# Shaping an antibody against D-ribose pyranase

An aspartate on a surface loop of D-ribose pyranase sits surrounded by the heavy chain of our starting antibody. The site extends from there across helices, strands and loops, mixing charged and hydrophobic side chains.

Target sequence: MKKGVLLNSQISAVVADMGHWDTLGIGDLGMPVPKGTKKIDLSVKMGTPDLITVLRTTLTELEIQRVFLASEMKTENPKQLASIKKTVGDVPIVFIPQMELQDKVANTKAFVRTGEASHYSNVILESGVTF

Starting antibody Fv: VH: EVQLVESGGGLVQPGGSLRLSCAASGFDFELFRIHWVRQAPGKGLEWVAYINPRFGSTSYADSVKGRFTISADTSKNTAYLQMNSLRAEDTAVYYCARHFVDDDGVATGAFGYWGQGTLVTVSS VL: DIQMTQSPSSLSASVGDRVTITCRASQSIDDYLAWYQQKPGKAPKLLIYSASTLVSGVPSRFSGSRSGTDFTLTISSLQPEDFATYYCQQYYSSSPWTFGQGTKVEIK

Co-folded model of the target and the binder:
């Protein structure tokens, strides 16, 4: 059995394949995922699993250098923004319009769909290096 | 207020070892990487290493890889730099540093908080 | 690694002068650039991040700008307390973080 915190096989495979500058999306129930982008659907029911649980777990095995968030989150979901800031710690956050964030999903290695139901609850993680 | 205090510098012979400490306060220690940045006398700044206390991940500059080990003790809010196989070119003031967070609470990759530094002299 | 080439290495200027310091990145780094002031015997102090955004409390005579891979720190009217060495630093690539070689500003 895997010894680490991240047990999900699909996320683990994507993380293991990611290099410097590669991106991974994690988001809410409503985020459009373009045809041709790998979608890892973890949703069970509304709210389960929540965004923060999946994000925190992924960050135990993925070194990131930058996080992209929707600018709209600042006004429309400040509670989730605060939770994301706490979870990503000192990693720089770049705010872009939601439509631009949606366009970036096409270039991700995968998009992880959670059960998160609150608005604009999407992150795009850009991989750094450990060496 | 964010404070970083280095200690453990001193005079050491080539091939010797020293352990530096960076005591942190005024922020949640687990949420921020602690960096070491050094400055040789009369020279510029060189990034050395970081540790992410939350996940234990580390990174090192090529110039110190294999000789220096960074660690952290979250119960003491302290990071350590174990320096082995010291060379004359390791002589520097060693600063610990943390990333800047702007007025909106957004972290940046700039170093906003620095200790006062501790001098390491490697000399025969 | 991303190299930051800073110029000039030193300059002398009088109080009230406009001072310009440049930093060139070896590749595109977007706006992920910081400027620091360091006085003798002190740690560096962050002045500017994101190429042009002043840290709260930094005097407005300091400004930063970008043109492609060229970055400029400007002191519009040099004051006696601005005697220091100035460094640029890129944070586009995490690990390593790289600094310019520094520019010493001497007031005469």
């Amino acid at each position: 059995m895997k010894k680490g915190v991240l047990l999900n096989s699909q996320i683990s495979a994507v993380v293991a394949d990611m290099g410097h500058w590669d991106t991974l999306g994690i988001g809410d129930l409503g985020m459009p995922v373009p045809k041709g982008t790998k979608k890892i659907d973890l949703s069970v029911k509304m709210g389960t699993p929540d965004l923060i649980t999946v994000l925190r777990t992924t960050l135990t095995e993925l070194e990131i250098q930058r996080v992209f968030l929707a600018s709209e989150m600042k006004t429309e979901n400040p509670k989730q923004l605060a939770s994301i800031k706490k979870t990503v710690g000192d990693v720089p956050i770049v705010f872009i319009p939601q439509m631009e964030l949606q366009d970036k999903v096409a270039n991700t290695k995968a998009f992880v769909r959670t059960g998160e139901a609150s608005h604009y609850s999407n992150v795009i993680l850009e991989s750094g290096v450990t060496f | 207020e964010v404070q970083l205090v280095e200690s453990g510098g001193g005079l050491v012979q080539p091939g010797g070892s020293l352990r530096l400490s960076c005591a942190a306060s005024g922020f949640d220690f687990e949420l921020f990487r602690i960096h070491w940045v050094r400055q040789a006398p009369g020279k510029g700044l060189e990034w050395v290493a970081y540790i992410n206390p939350r996940f234990g991940s580390t990174s090192y500059a090529d110039s110190v890889k294999g000789r220096f080990t960074i660690s952290a003790d979250t119960s003491k809010n302290t990071a350590y730099l174990q320096m082995n196989s010291l060379r004359a070119e390791d002589t520097a003031v060693y600063y610990c540093a943390r990333h800047f967070v702007d007025d909106d609470g957004v972290a940046t990759g700039a170093f906003g908080y620095w200790g006062q530094g501790t001098l390491v002299t490697v000399s025969s | 690694d991303i190299q930051m080439t800073q110029s000039p290495s030193s300059l002398s200027a009088s109080v009230g002068d406009r001072v310009t310091i440049t930093c060139r990145a070896s590749q595109s780094i977007d706006d992920y650039l910081a400027w620091y002031q360091q006085k003798p015997g002190k740690a560096p102090k962050l002045l500017i991040y994101s190429a042009s955004t002043l840290v709260s409390g930094v005097p407005s005579r300091f400004s930063g700008s970008r043109s492609g891979t060229d970055f400029t720190l400007t002191i519009s009217s040099l004051q006696p307390e601005d005697f220091a060495t100035y460094y640029c630093q890129q944070y586009y690539s995490s690990s390593p973080w790289t600094f310019g070689q520094g520019t010493k500003v001497e007031i005469k």

HC and LC mark the antibody's heavy and light chains, and residues without either label, such as that aspartate, Asp90, belong to the target. Numbering is sequential along each chain. All structures and changes in binding here come from computation, not measurement. Each candidate is made from the parent, meaning the best design so far.

## CDR-H2 and the target's helices

Q: What does a larger ring do in HC F55W?

A: Predicted affinity holds steady, and the parent stays. Tryptophan rests against Leu59 and Thr60 just as phenylalanine does, so the extra ring seems to find nothing more to grip.

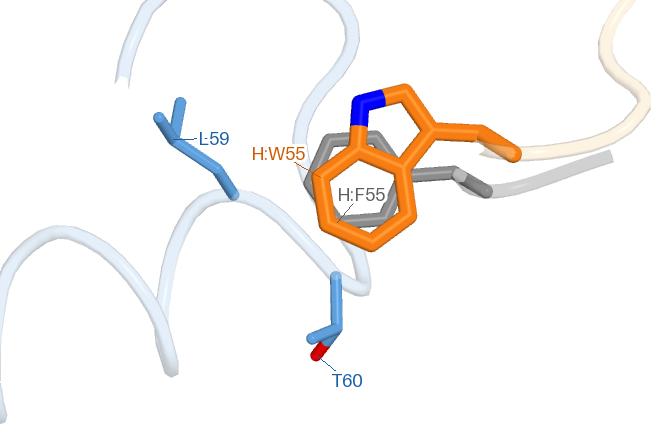
HC F55W beside Leu59 and Thr60, with the old side chain in gray, the new one in orange and target residues in blue. Dashes in these pictures mark polar contacts in a single prediction; the text follows the consensus of the predictions, so the two can differ.

Q: How does the charge reversal HC R54E fare?

A: The modelled interface deteriorates sharply, and the mutation is dropped. HC Arg54 hydrogen-bonds to the backbone of Lys86 and Thr87, whereas the glutamate candidate has no reliable bound position. These target residues lie near the end of a helix, where exposed carbonyls probably suit a positive hydrogen-bond donor and repel an acid.

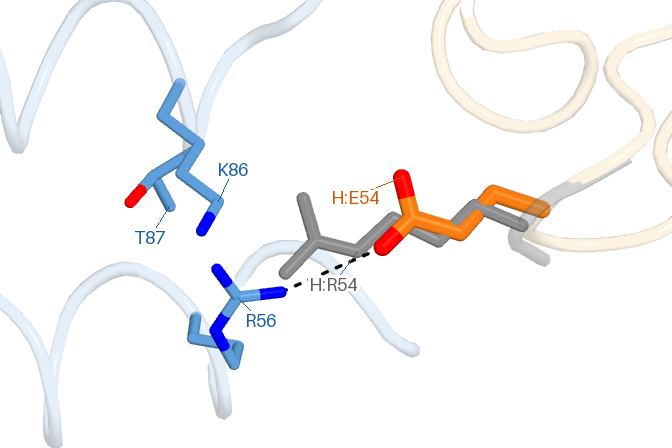
HC R54E with the target's Arg56, Lys86 and Thr87.

## CDR-L3 near Trp21 and Gln65

Q: What happens when LC S94D and LC S95Y replace neighbouring serines?

A: Predicted affinity decreases greatly, so both serines stay. In the parent, LC Ser94 hydrogen-bonds to Gln65, while LC Ser95 only grazes Val129 and Phe131. The candidate cannot be placed with confidence. Added charge or added bulk could be responsible, but the two mutations cannot be judged separately.

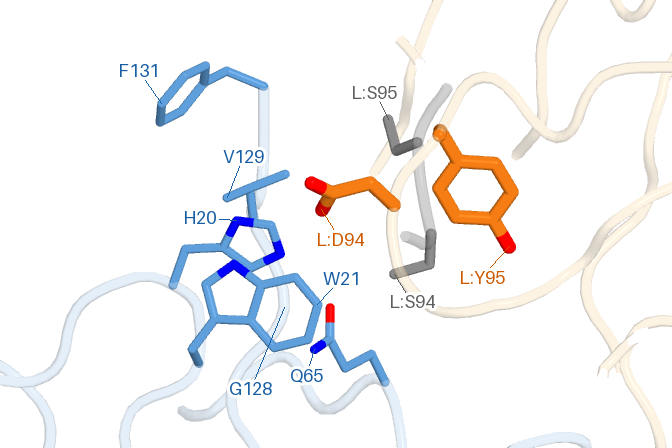
LC S94D and LC S95Y with target residues including Trp21, Gln65, Val129 and Phe131.

Q: What comes of trading a ring for a positive charge in LC Y92R?

A: The modelled interface deteriorates, and the parent is kept. LC Tyr92 lies against Trp21 and uses its backbone to hydrogen-bond to Arg66. With arginine, the complex is too uncertain for contacts to be read. One possibility is that an uncompensated positive charge sits poorly beside Arg66.

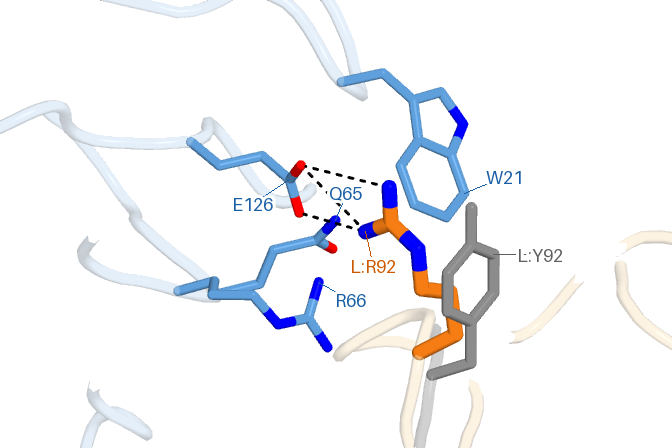
LC Y92R among Trp21, Gln65, Arg66 and Glu126.

## The rings of CDR-H2 and CDR-L1

Q: How does HC F55W behave when paired with LC Y32H?

A: Predicted affinity is essentially unchanged, and neither mutation is kept. HC Trp55 again covers Leu59 and Thr60. In CDR-L1, tyrosine contacts Arg66 and Val94; histidine loses Val94 but stays against Arg66 and adds a hydrogen bond to it. Since HC F55W alone is neutral, this looks like an even trade.

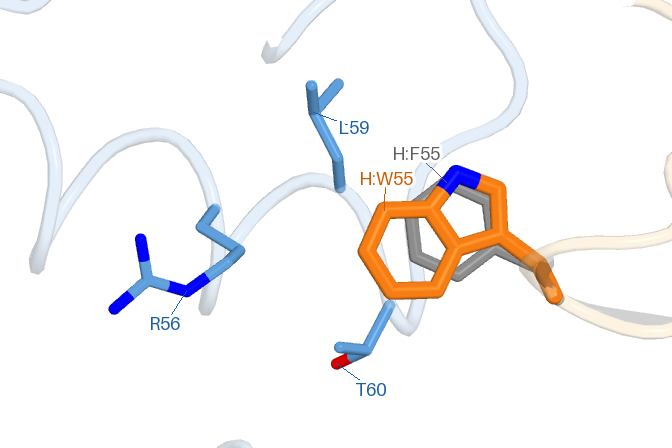
HC F55W with the target's Arg56, Leu59 and Thr60.

## CDR-H2 around Glu63

Q: What does a long, basic side chain do in HC S57R?

A: Predicted affinity increases, and this candidate becomes the parent. Serine offers Glu63 a hydrogen bond. Arginine forms a salt bridge with it and also hydrogen-bonds to the backbone of Leu59 and Thr60. Its reach and multiple donors appear well matched to an acid flanked by backbone carbonyls.

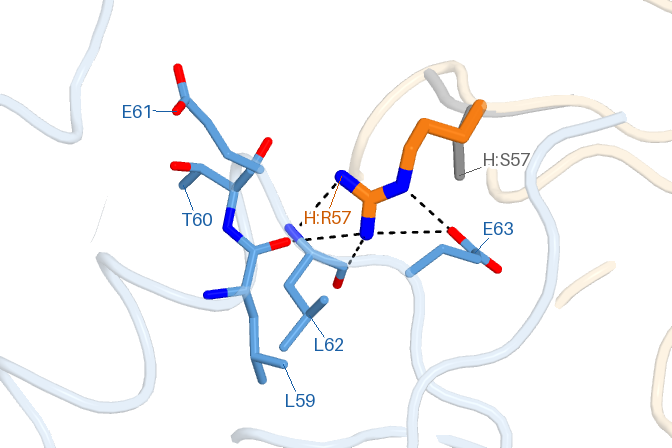
HC S57R beside the target stretch from Leu59 to Glu63.

Q: And what of stiffening the nearby backbone with HC S59P?

A: The modelled interface deteriorates, so serine stays. A faint contact with Phe131 gives way to a faint one with Thr130. Elsewhere, HC Arg57 loses its hydrogen bond to the Thr60 backbone, although HC Arg54 gains one to that of Lys86. Proline restricts the backbone and lacks an amide hydrogen, so it may shift its neighbours unfavorably.

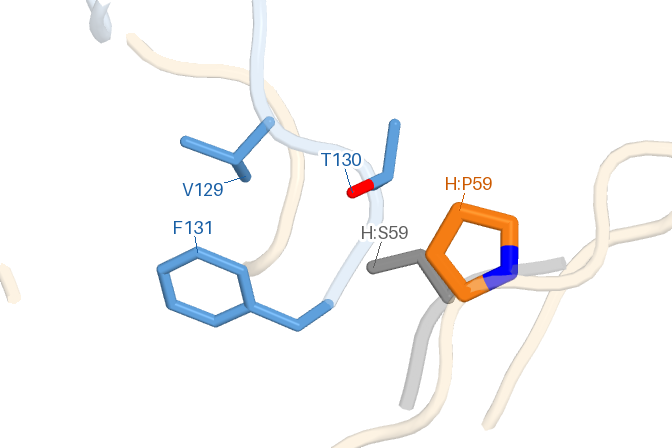
HC S59P near Val129, Thr130 and Phe131.

## CDR-H1 and CDR-H3 around Asp90

Q: How does HC H99F, a swap of rings in CDR-H3, turn out?

A: The modelled interface improves, and the mutation is carried forward. Both rings sit against Asp90, and the new contacts appear in CDR-H1: HC Leu31 meets Gly89, and HC Arg33 gains a salt bridge to Glu63. The larger, nonpolar ring may help the surrounding loops settle, though its own contact does not explain the gain.

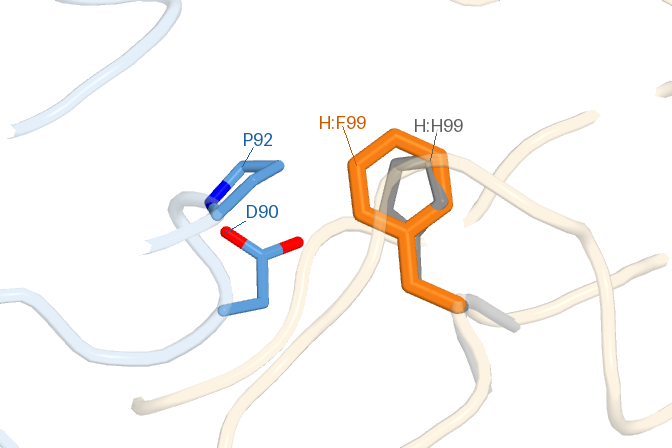
HC H99F next to Asp90 and Pro92.

Q: Does the type of positive side chain matter in HC R33K?

A: Predicted affinity stays about level, and the parent keeps arginine. Lysine preserves this CDR-H1 position's salt bridge, backbone hydrogen bond and close fit with Asp90, but gives up the bridge to Glu63. That second bridge therefore seems to add little.

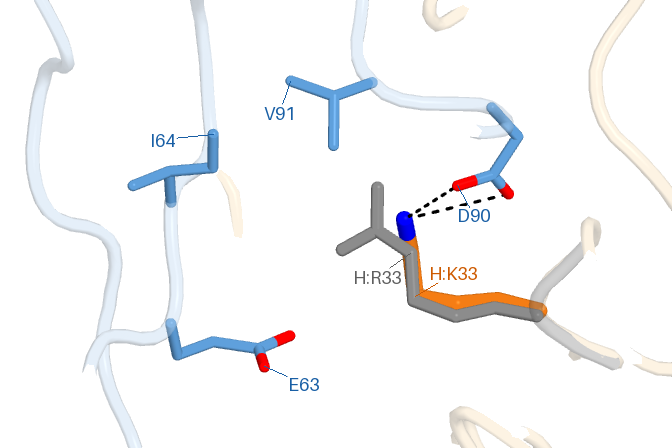
HC R33K with Glu63, Ile64, Asp90 and Val91.

Q: What if HC F99K puts a positive charge into CDR-H3?

A: Predicted affinity decreases, and phenylalanine stays. Where the ring fits against Asp90, lysine only brushes it and forms no salt bridge. The contact of HC Leu31 with Gly89 and the bridge from HC Arg33 to Glu63 also disappear. Taken together, histidine, phenylalanine and lysine suggest that this position favors nonpolar bulk, despite the acid nearby.

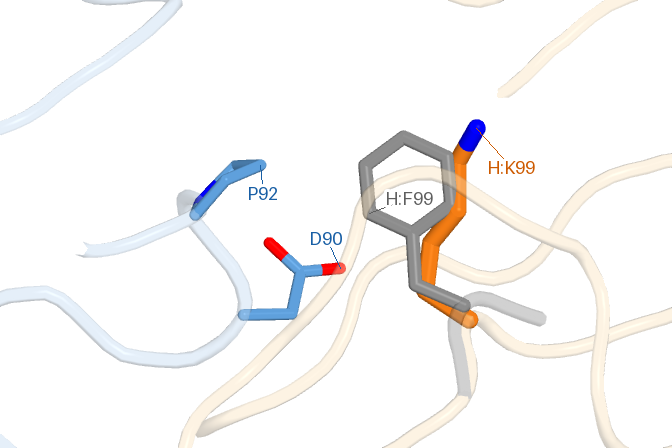
HC F99K next to Asp90 and Pro92.

Q: Farther along CDR-H3, what do HC A107P and HC T108V do?

A: Together they improve the modelled interface, and both enter the parent. Alanine contacts Asp90 alone, while proline also reaches Val91 and Ile93 and makes a backbone-to-backbone hydrogen bond with Ile93. HC Val108, like the threonine before it, only skims Pro92, which HC Phe99 now contacts. Proline may hold the loop in a shape that fits the target's strand, but neither mutation is tested alone.

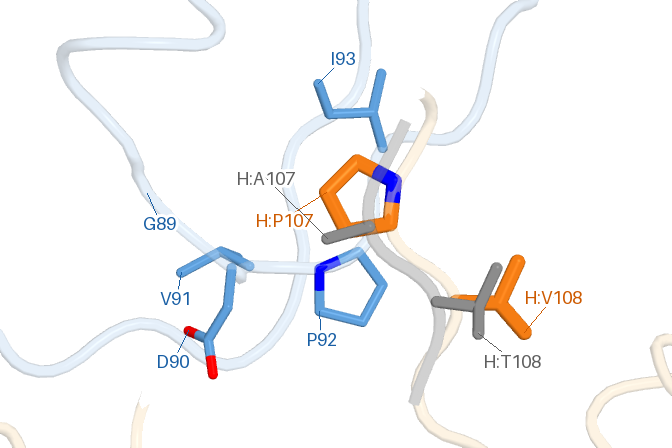
HC A107P and HC T108V along the target stretch from Gly89 to Ile93.

Q: How does proline fare in CDR-H1, as HC R33P?

A: There is a large decrease in predicted affinity, and the candidate is discarded. Arginine bridges to Glu63 and Asp90, and also holds Asp90 through close contact and a backbone hydrogen bond. With proline, no dependable complex emerges. Since lysine is tolerated, the likely cost is losing the positive side chain, the backbone amide hydrogen or the loop's shape.

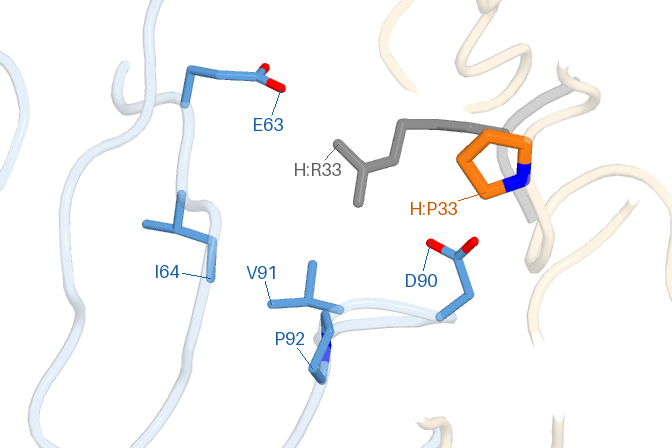
HC R33P with Glu63, Ile64, Asp90, Val91 and Pro92.

## CDR-H2 and the target's C-terminal tail

Q: What is the net effect of HC F55L with HC S59Y?

A: The modelled interface deteriorates, and neither is kept. HC Tyr59 engages far more than serine does, hydrogen-bonding to Glu63 and lying against it, Thr130 and Phe131. However, HC Leu55 loses the ring's hold on Leu59 and Thr60. Packing also lapses between HC Leu31 and Gly89, HC Arg57 and Glu63, and HC Pro107 and Val91. The losses apparently outweigh the gains, although each mutation's share is unknown.

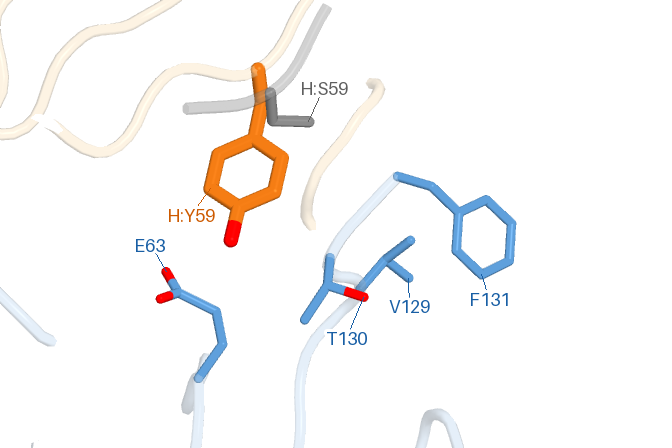
HC S59Y with Glu63, Val129, Thr130 and Phe131.

Q: What follows from trimming a side chain with HC T58A?

A: Predicted affinity hardly moves, so the parent stands. Threonine and alanine both make only glancing contact with Thr130, which suggests a peripheral position. HC Arg57 loses its close packing with Glu63, at no evident cost.

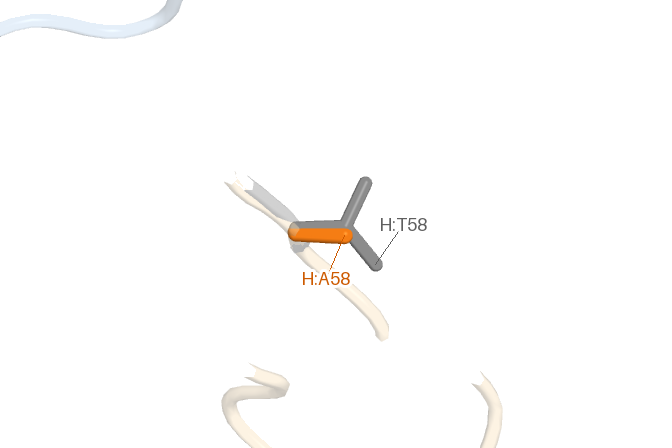
HC T58A, with no target residue near enough to be drawn.

## CDR-L3 beside Arg66

Q: What happens when two tyrosines become opposite charges, in LC Y91D and LC Y92K?

A: Predicted affinity increases, and both mutations are kept. Both positions retain their backbone hydrogen bonds to Arg66, and LC Asp91 adds a salt bridge to it. LC Lys92 lies against Trp21 as tyrosine does. Meanwhile, HC Leu31 loses contact with Gly89, and HC Phe99 with Asp90. The new bridge plausibly helps, and the acid may offset a positive charge left unbalanced in LC Y92R, but the credit belongs to the pair.

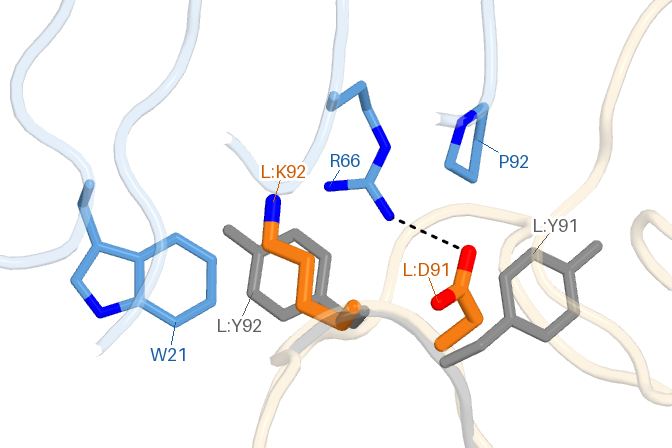
LC Y91D and LC Y92K with Trp21, Arg66 and Pro92.

## The whole interface

This last candidate is the best overall, with a large increase in predicted affinity over the start. It carries HC S57R, HC H99F, HC A107P, HC T108V, LC Y91D and LC Y92K.

Final antibody Fv: VH: EVQLVESGGGLVQPGGSLRLSCAASGFDFELFRIHWVRQAPGKGLEWVAYINPRFGRTSYADSVKGRFTISADTSKNTAYLQMNSLRAEDTAVYYCARFFVDDDGVPVGAFGYWGQGTLVTVSS VL: DIQMTQSPSSLSASVGDRVTITCRASQSIDDYLAWYQQKPGKAPKLLIYSASTLVSGVPSRFSGSRSGTDFTLTISSLQPEDFATYYCQQDKSSSPWTFGQGTKVEIK

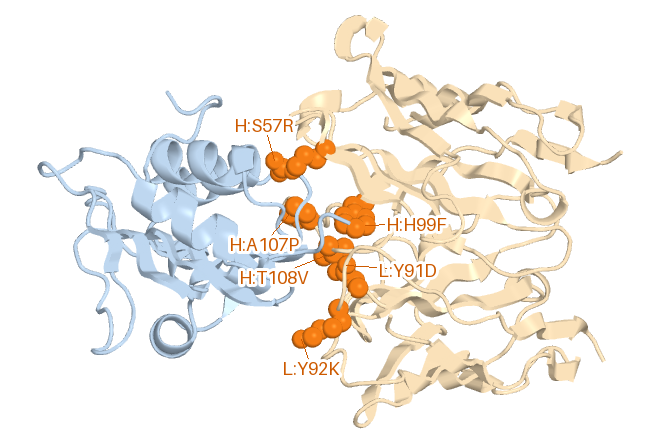
The final complex, with the target in pale blue, the antibody in pale orange and side chains that differ from the start as orange spheres.

The predictions favor positive hydrogen-bond donors facing the target's acids and backbone carbonyls: arginine or lysine at HC 33 for Asp90, arginine at HC 57 for Glu63, and arginine at HC 54 for the helix end around Thr87.

For packing, they favor an aromatic ring at HC 55 against Leu59 and Thr60, phenylalanine at HC 99, and HC Pro107 paired with HC Val108 along the stretch from Asp90 to Ile93. On the light chain, they favor LC Asp91 with LC Lys92 facing Arg66 and Trp21, and keeping the serines at LC 94 and LC 95. There appears to be room for histidine at LC 32 and alanine at HC 58.

The predictions argue against an acid at HC 54, proline at HC 33 or HC 59, lysine at HC 99, and arginine alone at LC 92. They also disfavor two combinations, LC S94D with LC S95Y and HC F55L with HC S59Y.